# Nanobody substitutions against a SpoIIAA-like protein

The target was a SpoIIAA-like protein from Actinomycetes.

Target sequence: MENWDQWPLLEVSDGDPASVTSALRSATERQTPFAAVVALTTSEPASRGQEARARVRMLMQIRPGLRRWCRGLAFVLEGDLPEKSLRSADKLWGCPTYTTRDLAQARDWARRALAEDA

Starting nanobody, numbered sequentially along the chain: EVQLLESGGGEVQPGGSLRLSCAASGFVFDVNDMSWYRQAPGKQREWVSTIKSDGSTKYAESVKGRFTISRDNAKNTLYLQMSSLRAEDTAVYYCATRLDHLRPFLKDDSVEQWGQGTLVTVKP

Predicted starting complex, target first:
């Protein structure tokens, strides 16, 4: 589910990886600064060869736009991430990232990221 | 497209040295751990060395003190400096990584990406 009502804050709920990358691609195509809050489902099947490569290709396609236009990408996750994954997230996505279990914290962080750029 | 391309293999005398390179493209190189594997004729592929995204290194016992793994994130290139080469080091050497696909919200399920290999021959 994509919510653009608070643009330039985009919210994506119940997203799978393909839906999330599609929404982020659409956001970058507006060519204006934005931030995003992504609430992920906790049950994702294991990726397989061609699917994993396709996801990497999609990330590489949108990453320049994220680097240019995305001021903050906040993830709302139910579980903890390994510290290694948290440390590498900014480099992977090409923009500032934040991860929390709390949707309100994610929204607040994303709004602050937008305001600091303005 | 994800690509890994090894180079630097060749023939060398025992005790000699070679430097292998692996040019990477199509993925975010600096967030991935990078590895070398090798496969001698008639044997199973074996792990040689890994350099993590944070720069830390690990080596198979058979190569410790003789091989040095390194990376240049600015050039998207992985290296293996091989010294004190022995006949048992003769193998095709492969560059490998695990593709990182949306890591923050996926489990550690990924696919390995492999290069085509470069042949190292240590002559008797």
């Amino acid at each position: 589910m994509e919510n653009w009502d608070q643009w330039p804050l985009l919210e994506v709920s119940d997203g799978d990886p393909a839906s999330v990358t599609s929404a982020l691609r659409s956001a970058t195509e507006r060519q204006t600064p934005f931030a995003a809050v992504v609430a992920l489902t906790t049950s994702e099947p294991a990726s397989r060869g061609q699917e994993a490569r396709a996801r990497v290709r999609m990330l590489m396609q949108i990453r320049p736009g994220l680097r240019r236009w995305c001021r903050g990408l906040a993830f709302v996750l139910e579980g903890d991430l390994p510290e290694k994954s948290l440390r590498s997230a900014d480099k992977l996505w090409g923009c500032p990232t934040y991860t929390t279990r709390d949707l309100a914290q994610a929204r607040d962080w994303a709004r602050r990221a937008l305001a600091e750029d303005a | 497209e994800v690509q890994l391309l090894e180079s630097g293999g060749g023939e060398v005398q025992p005790g000699g040295s070679l430097r292998l390179s692996c040019a990477a493209s199509g993925f975010v190189f600096d967030v991935n751990d990078m590895s070398w594997y090798r496969q001698a004729p008639g044997k199973q592929r074996e792990w040689v060395s890994t350099i993590k995204s944070d720069g830390s290194t690990k080596y198979a016992e058979s190569v410790k003190g003789r091989f040095t793994i390194s990376r240049d994130n600015a050039k998207n290139t992985l290296y293996l400096q091989m010294s004190s080469l022995r006949a048992e080091d003769t193998a095709v050497y492969y560059c490998a990584t695990r593709l990182d696909h949306l890591r923050p919200f996926l489990k550690d399920d990924s696919v390995e990406q492999w290069g085509q290999g470069t042949l190292v021959t240590v002559k008797p």

All structures, and all judgments of whether binding rose, fell or held steady, were computed rather than measured.

## Candidate 1: tyrosine in place of Val28, tryptophan in place of Leu102

Two aliphatic binder residues became large aromatics. Val28, in CDR1, had rested against target Arg63 and Leu92, and Leu102, in CDR3, against target Pro17 and Trp93. Computed binding went down sharply, and the starting design remained the reference, the best design so far.

Tyr28 touched target Met60 and Arg63 and hydrogen-bonded to the Met60 backbone, but left Leu92. Trp102 kept the leucine's partners and added target Val20, Thr21 and Arg55, while binder Val31 lost target Ser88. The added bulk may have disturbed the fit, though neither substitution could be blamed alone.

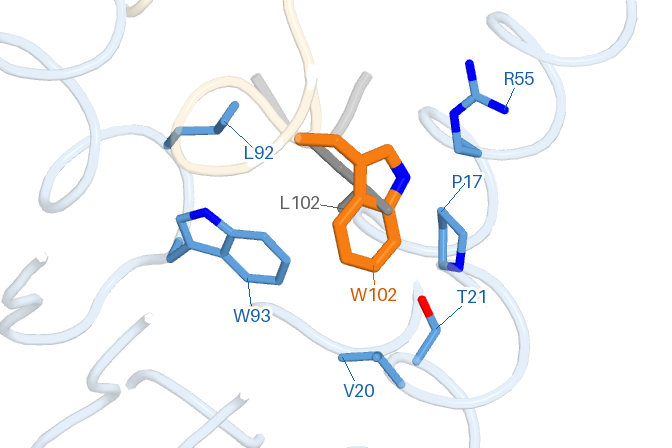
Tryptophan (orange) in place of binder Leu102 (gray), with target residues including Pro17, Arg55 and Trp93 in blue. In every panel, a dashed line is a polar contact in that particular model; the text goes by what most predictions agree on, which may be fewer bonds.

## Candidate 2: alanine in place of Gly26, asparagine in place of Asp33

Both substitutions lay in CDR1, where Gly26 had grazed target Val56 and Met60, and Asp33 had formed a salt bridge with target Lys84. This candidate was a far poorer predicted binder than the reference and was dropped.

It could not be placed reliably on the target, so its contacts were unknown. The extra methyl group, the lost negative charge or both may have been responsible.

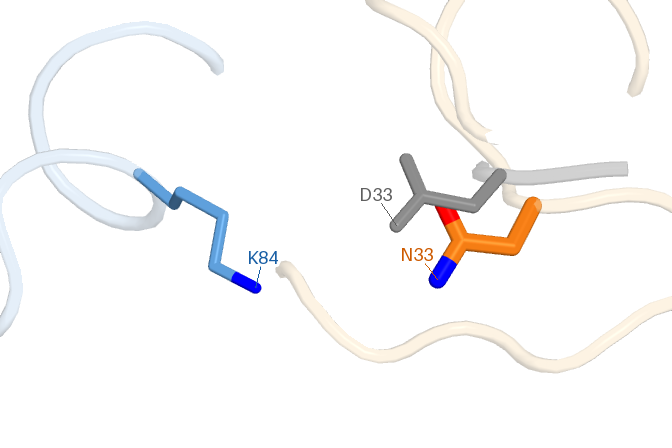
Asparagine in place of binder Asp33, with target Lys84.

## Candidate 3: alanine in place of Val28, aspartate in place of Leu106

In CDR1, Val28, which had touched target Arg63 and Leu92, was shortened. In CDR3, Leu106, which had touched target Pro17 and Glu44, became acidic. The pair was predicted to be harmful, and the reference stood.

Ala28 only brushed target Met60 and Arg63, and Asp106 found no lasting partner. Binder Pro104 gained target Thr99, but binder Val31 and Val111 lost target Ser88 and Arg53, respectively. Both substitutions removed nonpolar surface, a plausible cause of the decline.

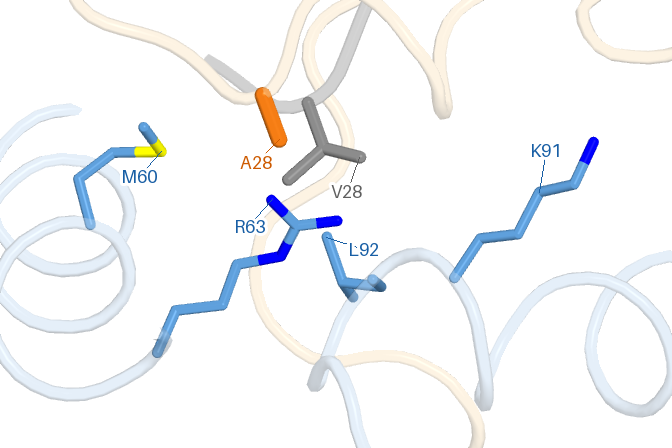
Alanine in place of binder Val28, with target Met60, Arg63, Lys91 and Leu92.

## Candidate 4: glycine in place of Lys107

This substitution removed the side chain of a CDR3 lysine that had made no consistent contact with the target. Computed binding went up, and the candidate became the reference.

Gly107 lightly touched target Pro17 and Arg55, and the nanobody shifted its pose. Binder Leu102 traded target Trp93 for Val56, binder Phe105 left target Leu40, and binder Leu106 left target Pro17. Glycine's backbone freedom may have let the loop settle better, and losing a positive charge near target Arg55 may also have helped.

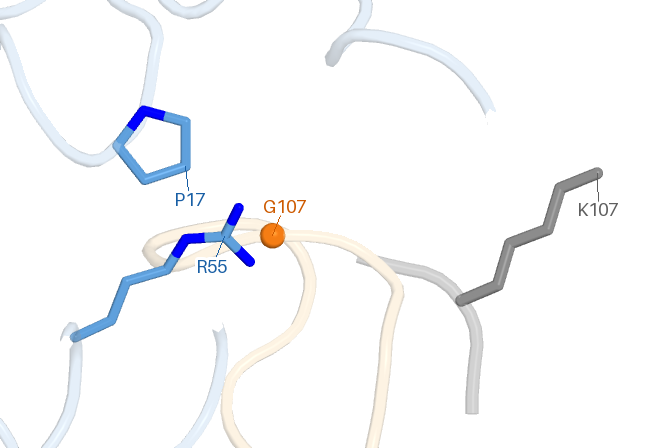
Glycine in place of binder Lys107, with target Pro17 and Arg55 and the old binder laid onto the new pose.

## Candidate 5: glutamate in place of Asp109

An acidic CDR3 side chain grew by one methylene group. Asp109 had lain against target Ser47 and formed a salt bridge with target Arg55. The substitution was predicted to be harmless but offered no clear gain, so it was not kept.

Glu109 rested against target Ala46 instead. That particular salt bridge was apparently dispensable, or the new contact made up for it.

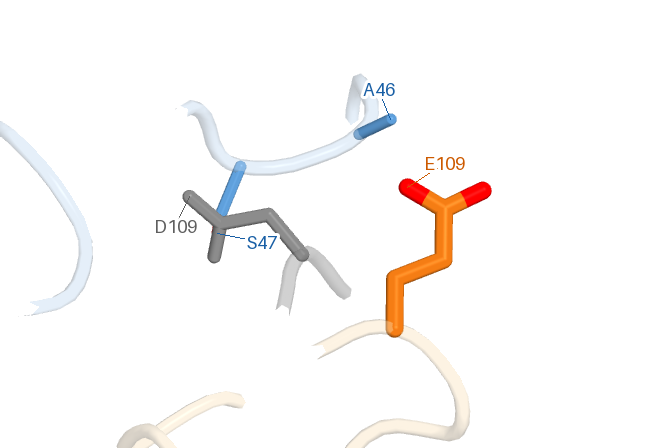
Glutamate in place of binder Asp109, with target Ala46 and Ser47 and the old binder laid onto the new pose.

## Candidate 6: tryptophan in place of Gly26

The smallest residue became the largest at a CDR1 position that had just reached target Val56 and Met60. The result was a much poorer predicted binder, leaving the reference unchanged.

No trustworthy bound arrangement emerged. There may have been no room for the ring, or the loop may have needed a backbone shape that glycine adopts most easily.

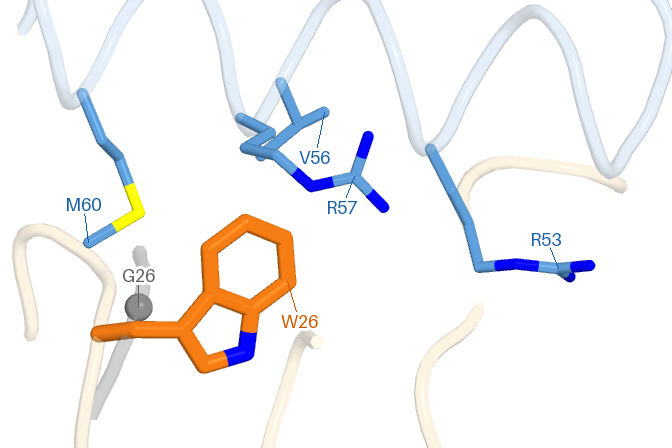
Tryptophan in place of binder Gly26, with target Arg53, Val56, Arg57 and Met60.

## Candidate 7: alanine in place of Gly26 and of Asp100

Alanine entered two binder loops. Gly26 in CDR1 had skimmed target Val56 and Met60, whereas Asp100 in CDR3 had no regular target partner. Computed binding fell far below that of the reference, and neither substitution was retained.

The modelled complex was too uncertain to read. The earlier results at position 26 cast suspicion on Ala26, but a contribution from Ala100 could not be excluded.

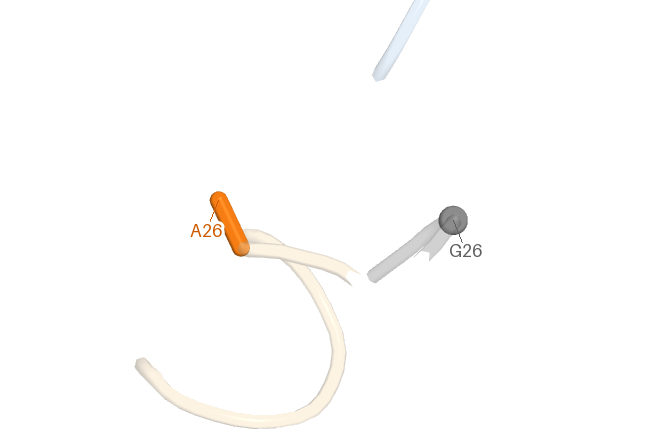
Alanine in place of binder Gly26, laid onto the reference pose, with no target residue near enough to draw.

## Candidate 8: tyrosine in place of Gln113

An aromatic ring replaced an amide near the end of CDR3, where Gln113 had hydrogen-bonded to target Arg53. Computed binding went down, so the reference kept its glutamine.

Tyr113 leaned against the same arginine without the hydrogen bond. Binder Leu99 gained contact with target Val56, while binder Val111 lost target Gly49. A well-placed hydrogen bond seemed to suit this arginine better than contact with a ring.

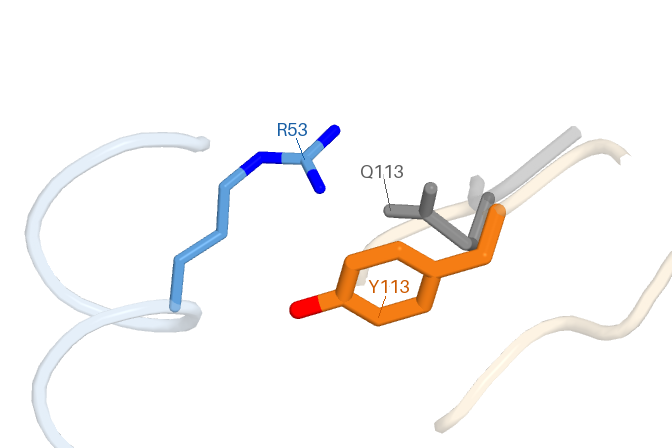
Tyrosine in place of binder Gln113, with target Arg53.

## Candidate 9: tyrosine in place of Val28, isoleucine in place of Asp109

Val28 in CDR1 had contacted target Arg63 and Leu92, and Asp109 in CDR3 had touched target Ser47 and paired with the charge of target Arg55. Enlarging the first and making the second nonpolar was predicted to be very harmful, and the candidate was set aside.

Its position on the target was unresolved. Tyr28 was shared with candidate 1, which suggested a poor fit for the ring, although neither candidate isolated it.

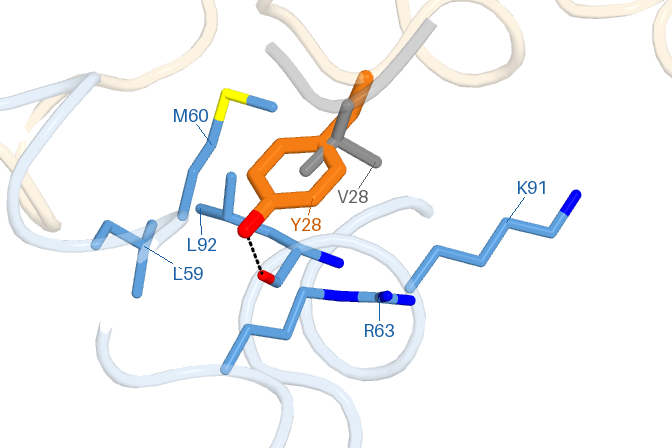
Tyrosine in place of binder Val28, with target Leu59, Met60, Arg63, Lys91 and Leu92.

## Candidate 10: isoleucine in place of Gly26

A branched side chain was added in CDR1, where glycine had made glancing contact with target Val56 and Met60. Computed binding dropped steeply, and the reference was retained.

No dependable pose was found. Since isoleucine and tryptophan had each done this alone, the likely problem was limited space or the loss of glycine's backbone freedom.

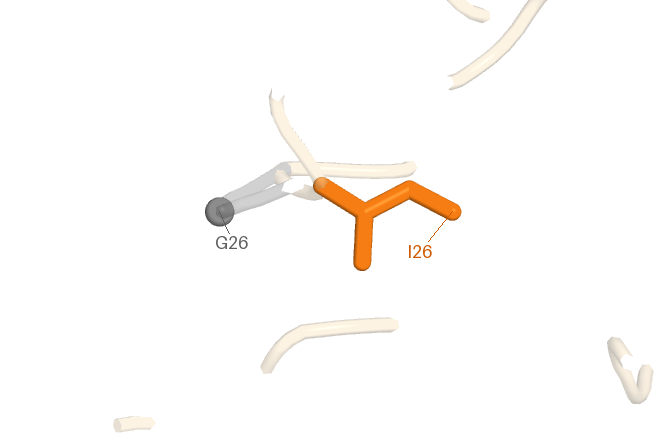
Isoleucine in place of binder Gly26, laid onto the reference pose, with no target residue near enough to draw.

## Candidate 11: lysine in place of Asp30, leucine in place of Val31

One CDR1 residue reversed its charge and its neighbor grew. Asp30 had brushed target Lys91, and Val31 had sat against target Ser88 and Lys91. Together the substitutions gave a far poorer predicted binder than the reference and were discarded.

The prediction did not settle on a convincing complex. Lys30 might have repelled target Lys91, or Leu31 might have crowded the helix carrying it.

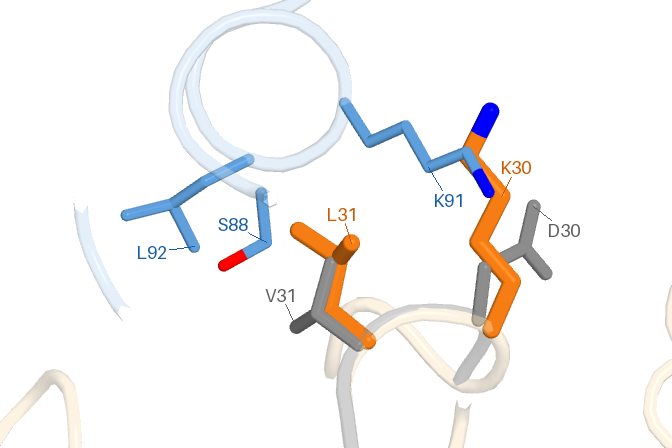
Leucine in place of binder Val31 and lysine in place of Asp30, laid onto the reference pose, with target Ser88, Lys91 and Leu92.

## Candidate 12: alanine in place of Asp108

A CDR3 aspartate with no stable target contact became small and nonpolar. The substitution was predicted to be helpful, and Ala108 joined Gly107 in the new reference.

Ala108 nestled against target Ser47 and Ala52. Binder His101 gained contact with target Ser85 and Ser88, hydrogen-bonding to the former. Binder Asp109 no longer packed against target Ser47, nor binder Val111 against target Gly49. A methyl group probably fitted here more easily than a carboxylate, which is costly to remove from water.

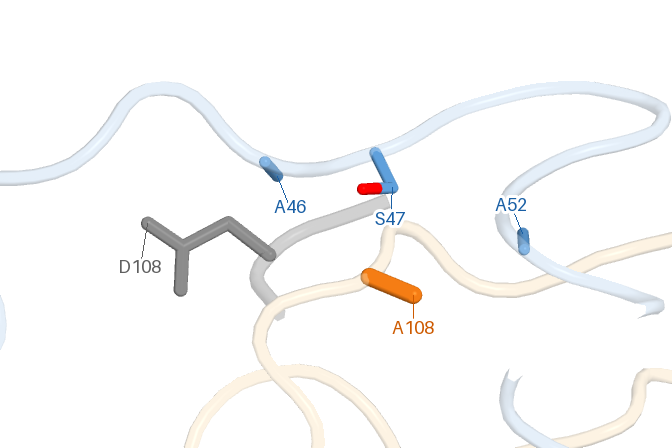
Alanine in place of binder Asp108, with target Ala46, Ser47 and Ala52 and the old binder laid onto the new pose.

## Candidate 13: glutamine in place of Asp109

A neutral amide replaced this CDR3 acid. Asp109 by now lay against target Arg48, formed a salt bridge with it, and shared a backbone-to-backbone hydrogen bond with target Ser47. Computed binding stayed about level, and the reference did not change.

Gln109 made only faint contact with target Ala46, Ser47 and Ala52. The contacts did not explain why losing those interactions cost so little.

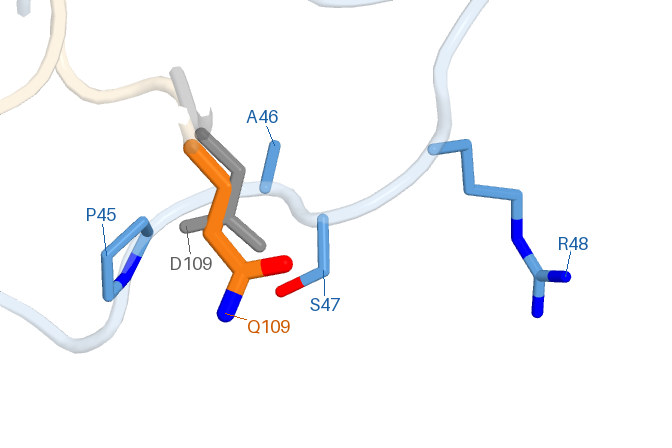
Glutamine in place of binder Asp109, with target Pro45, Ala46, Ser47 and Arg48.

## Candidate 14: isoleucine in place of Leu99, glutamate in place of Asp109

Both CDR3 substitutions were conservative. Leu99 had grazed target Val56, and Asp109 had engaged target Arg48 and the Ser47 backbone. This was a better predicted binder, and it took over as the reference.

Ile99 still only grazed target Val56. Glu109 kept the backbone hydrogen bond and touched target Ala46 and Arg48, without the salt bridge. Binder Val111 gained target Ala52, while binder Ala108 lost target Ser47. The loop may have seated better, but neither substitution could take sole credit: Ile99 was never tried alone, and Glu109 had been neutral in an earlier background.

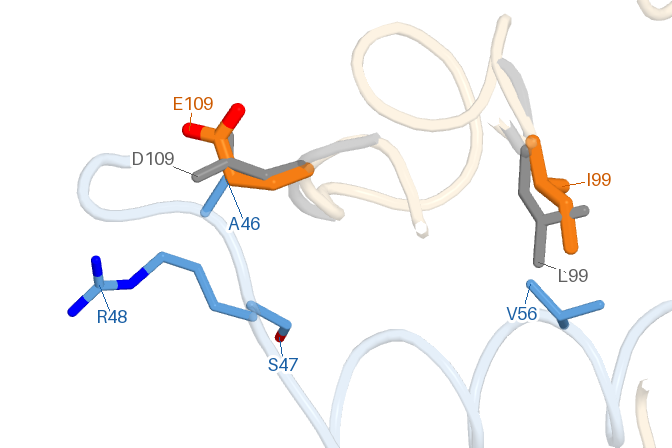
Glutamate in place of binder Asp109 and isoleucine in place of Leu99, with target Ala46, Ser47, Arg48 and Val56.

## Candidate 15: aspartate in place of Val31

A negative charge entered CDR1 where valine had fitted against target Ser88, Lys91 and Leu92. Computed binding went down by a wide margin, and the reference kept Val31.

Asp31 scarcely reached target Lys84, Ser88 and Lys91. Binder Val28 lost target Arg63, and binder His101 lost target Ser88 and its hydrogen bond to Ser85. A new salt bridge from binder Asp100 to target Lys84 and a backbone hydrogen bond from binder Gly107 to target Ser47 did not compensate. Despite the nearby lysines, this patch apparently preferred a nonpolar partner.

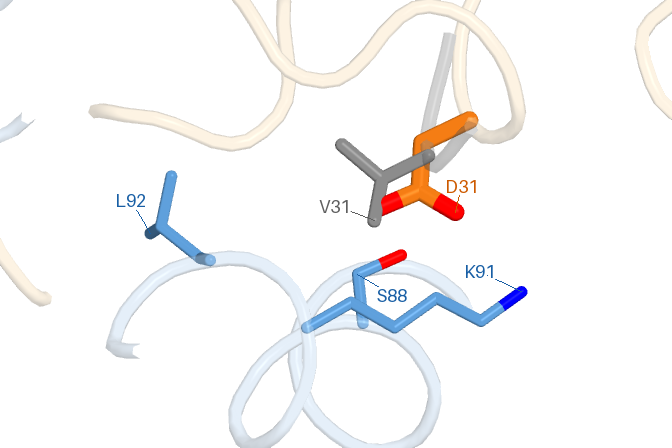
Aspartate in place of binder Val31, with target Ser88, Lys91 and Leu92.

## Candidate 16: lysine in place of Arg103

One basic residue replaced another in CDR3, where Arg103 had formed a salt bridge with target Glu44. Predicted binding was essentially unchanged, and arginine stayed in the reference.

Lys103 lay against target Ala46 instead. The salt bridge probably contributed little overall, as often happens when water competes for both charges.

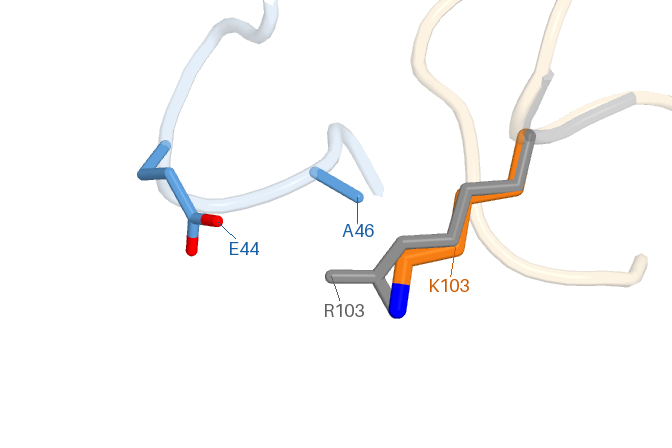
Lysine in place of binder Arg103, with target Glu44 and Ala46.

## The resulting design

Candidate 14 was the best overall and a far better predicted binder than the start. It carried isoleucine in place of Leu99, glycine in place of Lys107, alanine in place of Asp108 and glutamate in place of Asp109, all in CDR3.

Final sequence: EVQLLESGGGEVQPGGSLRLSCAASGFVFDVNDMSWYRQAPGKQREWVSTIKSDGSTKYAESVKGRFTISRDNAKNTLYLQMSSLRAEDTAVYYCATRIDHLRPFLGAESVEQWGQGTLVTVKP

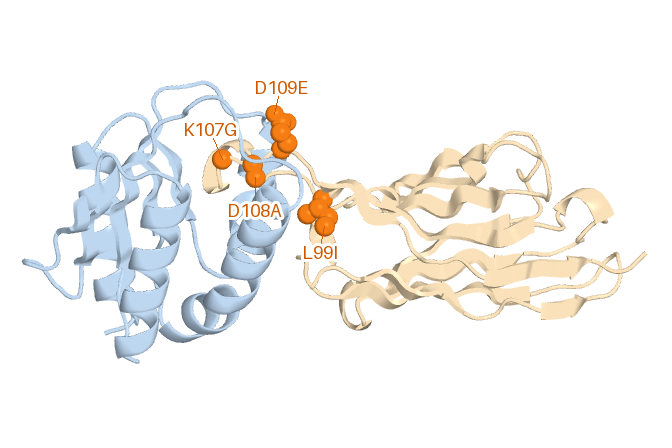
The whole final complex, with the target pale blue, the binder pale orange and the side chains that differ from the start as orange spheres.

## What the predictions favored

In CDR1, the predictions favored glycine at position 26 and compact nonpolar side chains at 28 and 31, facing the target helices that bear Arg63 and Leu92.

CDR3 carried most of the confidently modelled interface. Its hydrophobic center placed Phe105 against target Phe75, Leu81, Ala89, Leu92 and Trp93, Leu106 against target Arg55, Leu59 and Trp93, Leu102 against target Val56, and Pro104 against target Leu81, although none of these was varied alone. Hydrogen bonds linked binder His101 to target Ser85 and binder Gln113 to target Arg53. Small, uncharged residues were preferred at binder positions 107 and 108, near target Ser47 and Ala52. Position 109 accepted aspartate, glutamate or glutamine, position 103 accepted arginine or lysine, and Ile99 was favored together with Glu109.

The clearest things to avoid in the binder were bulk at 26, aspartate at 31 and tyrosine at 113, with resizing Val28 suspect from paired substitutions only. Overall, the predictions favored an unchanged CDR1 and a close-fitting CDR3 with fewer unpartnered charges.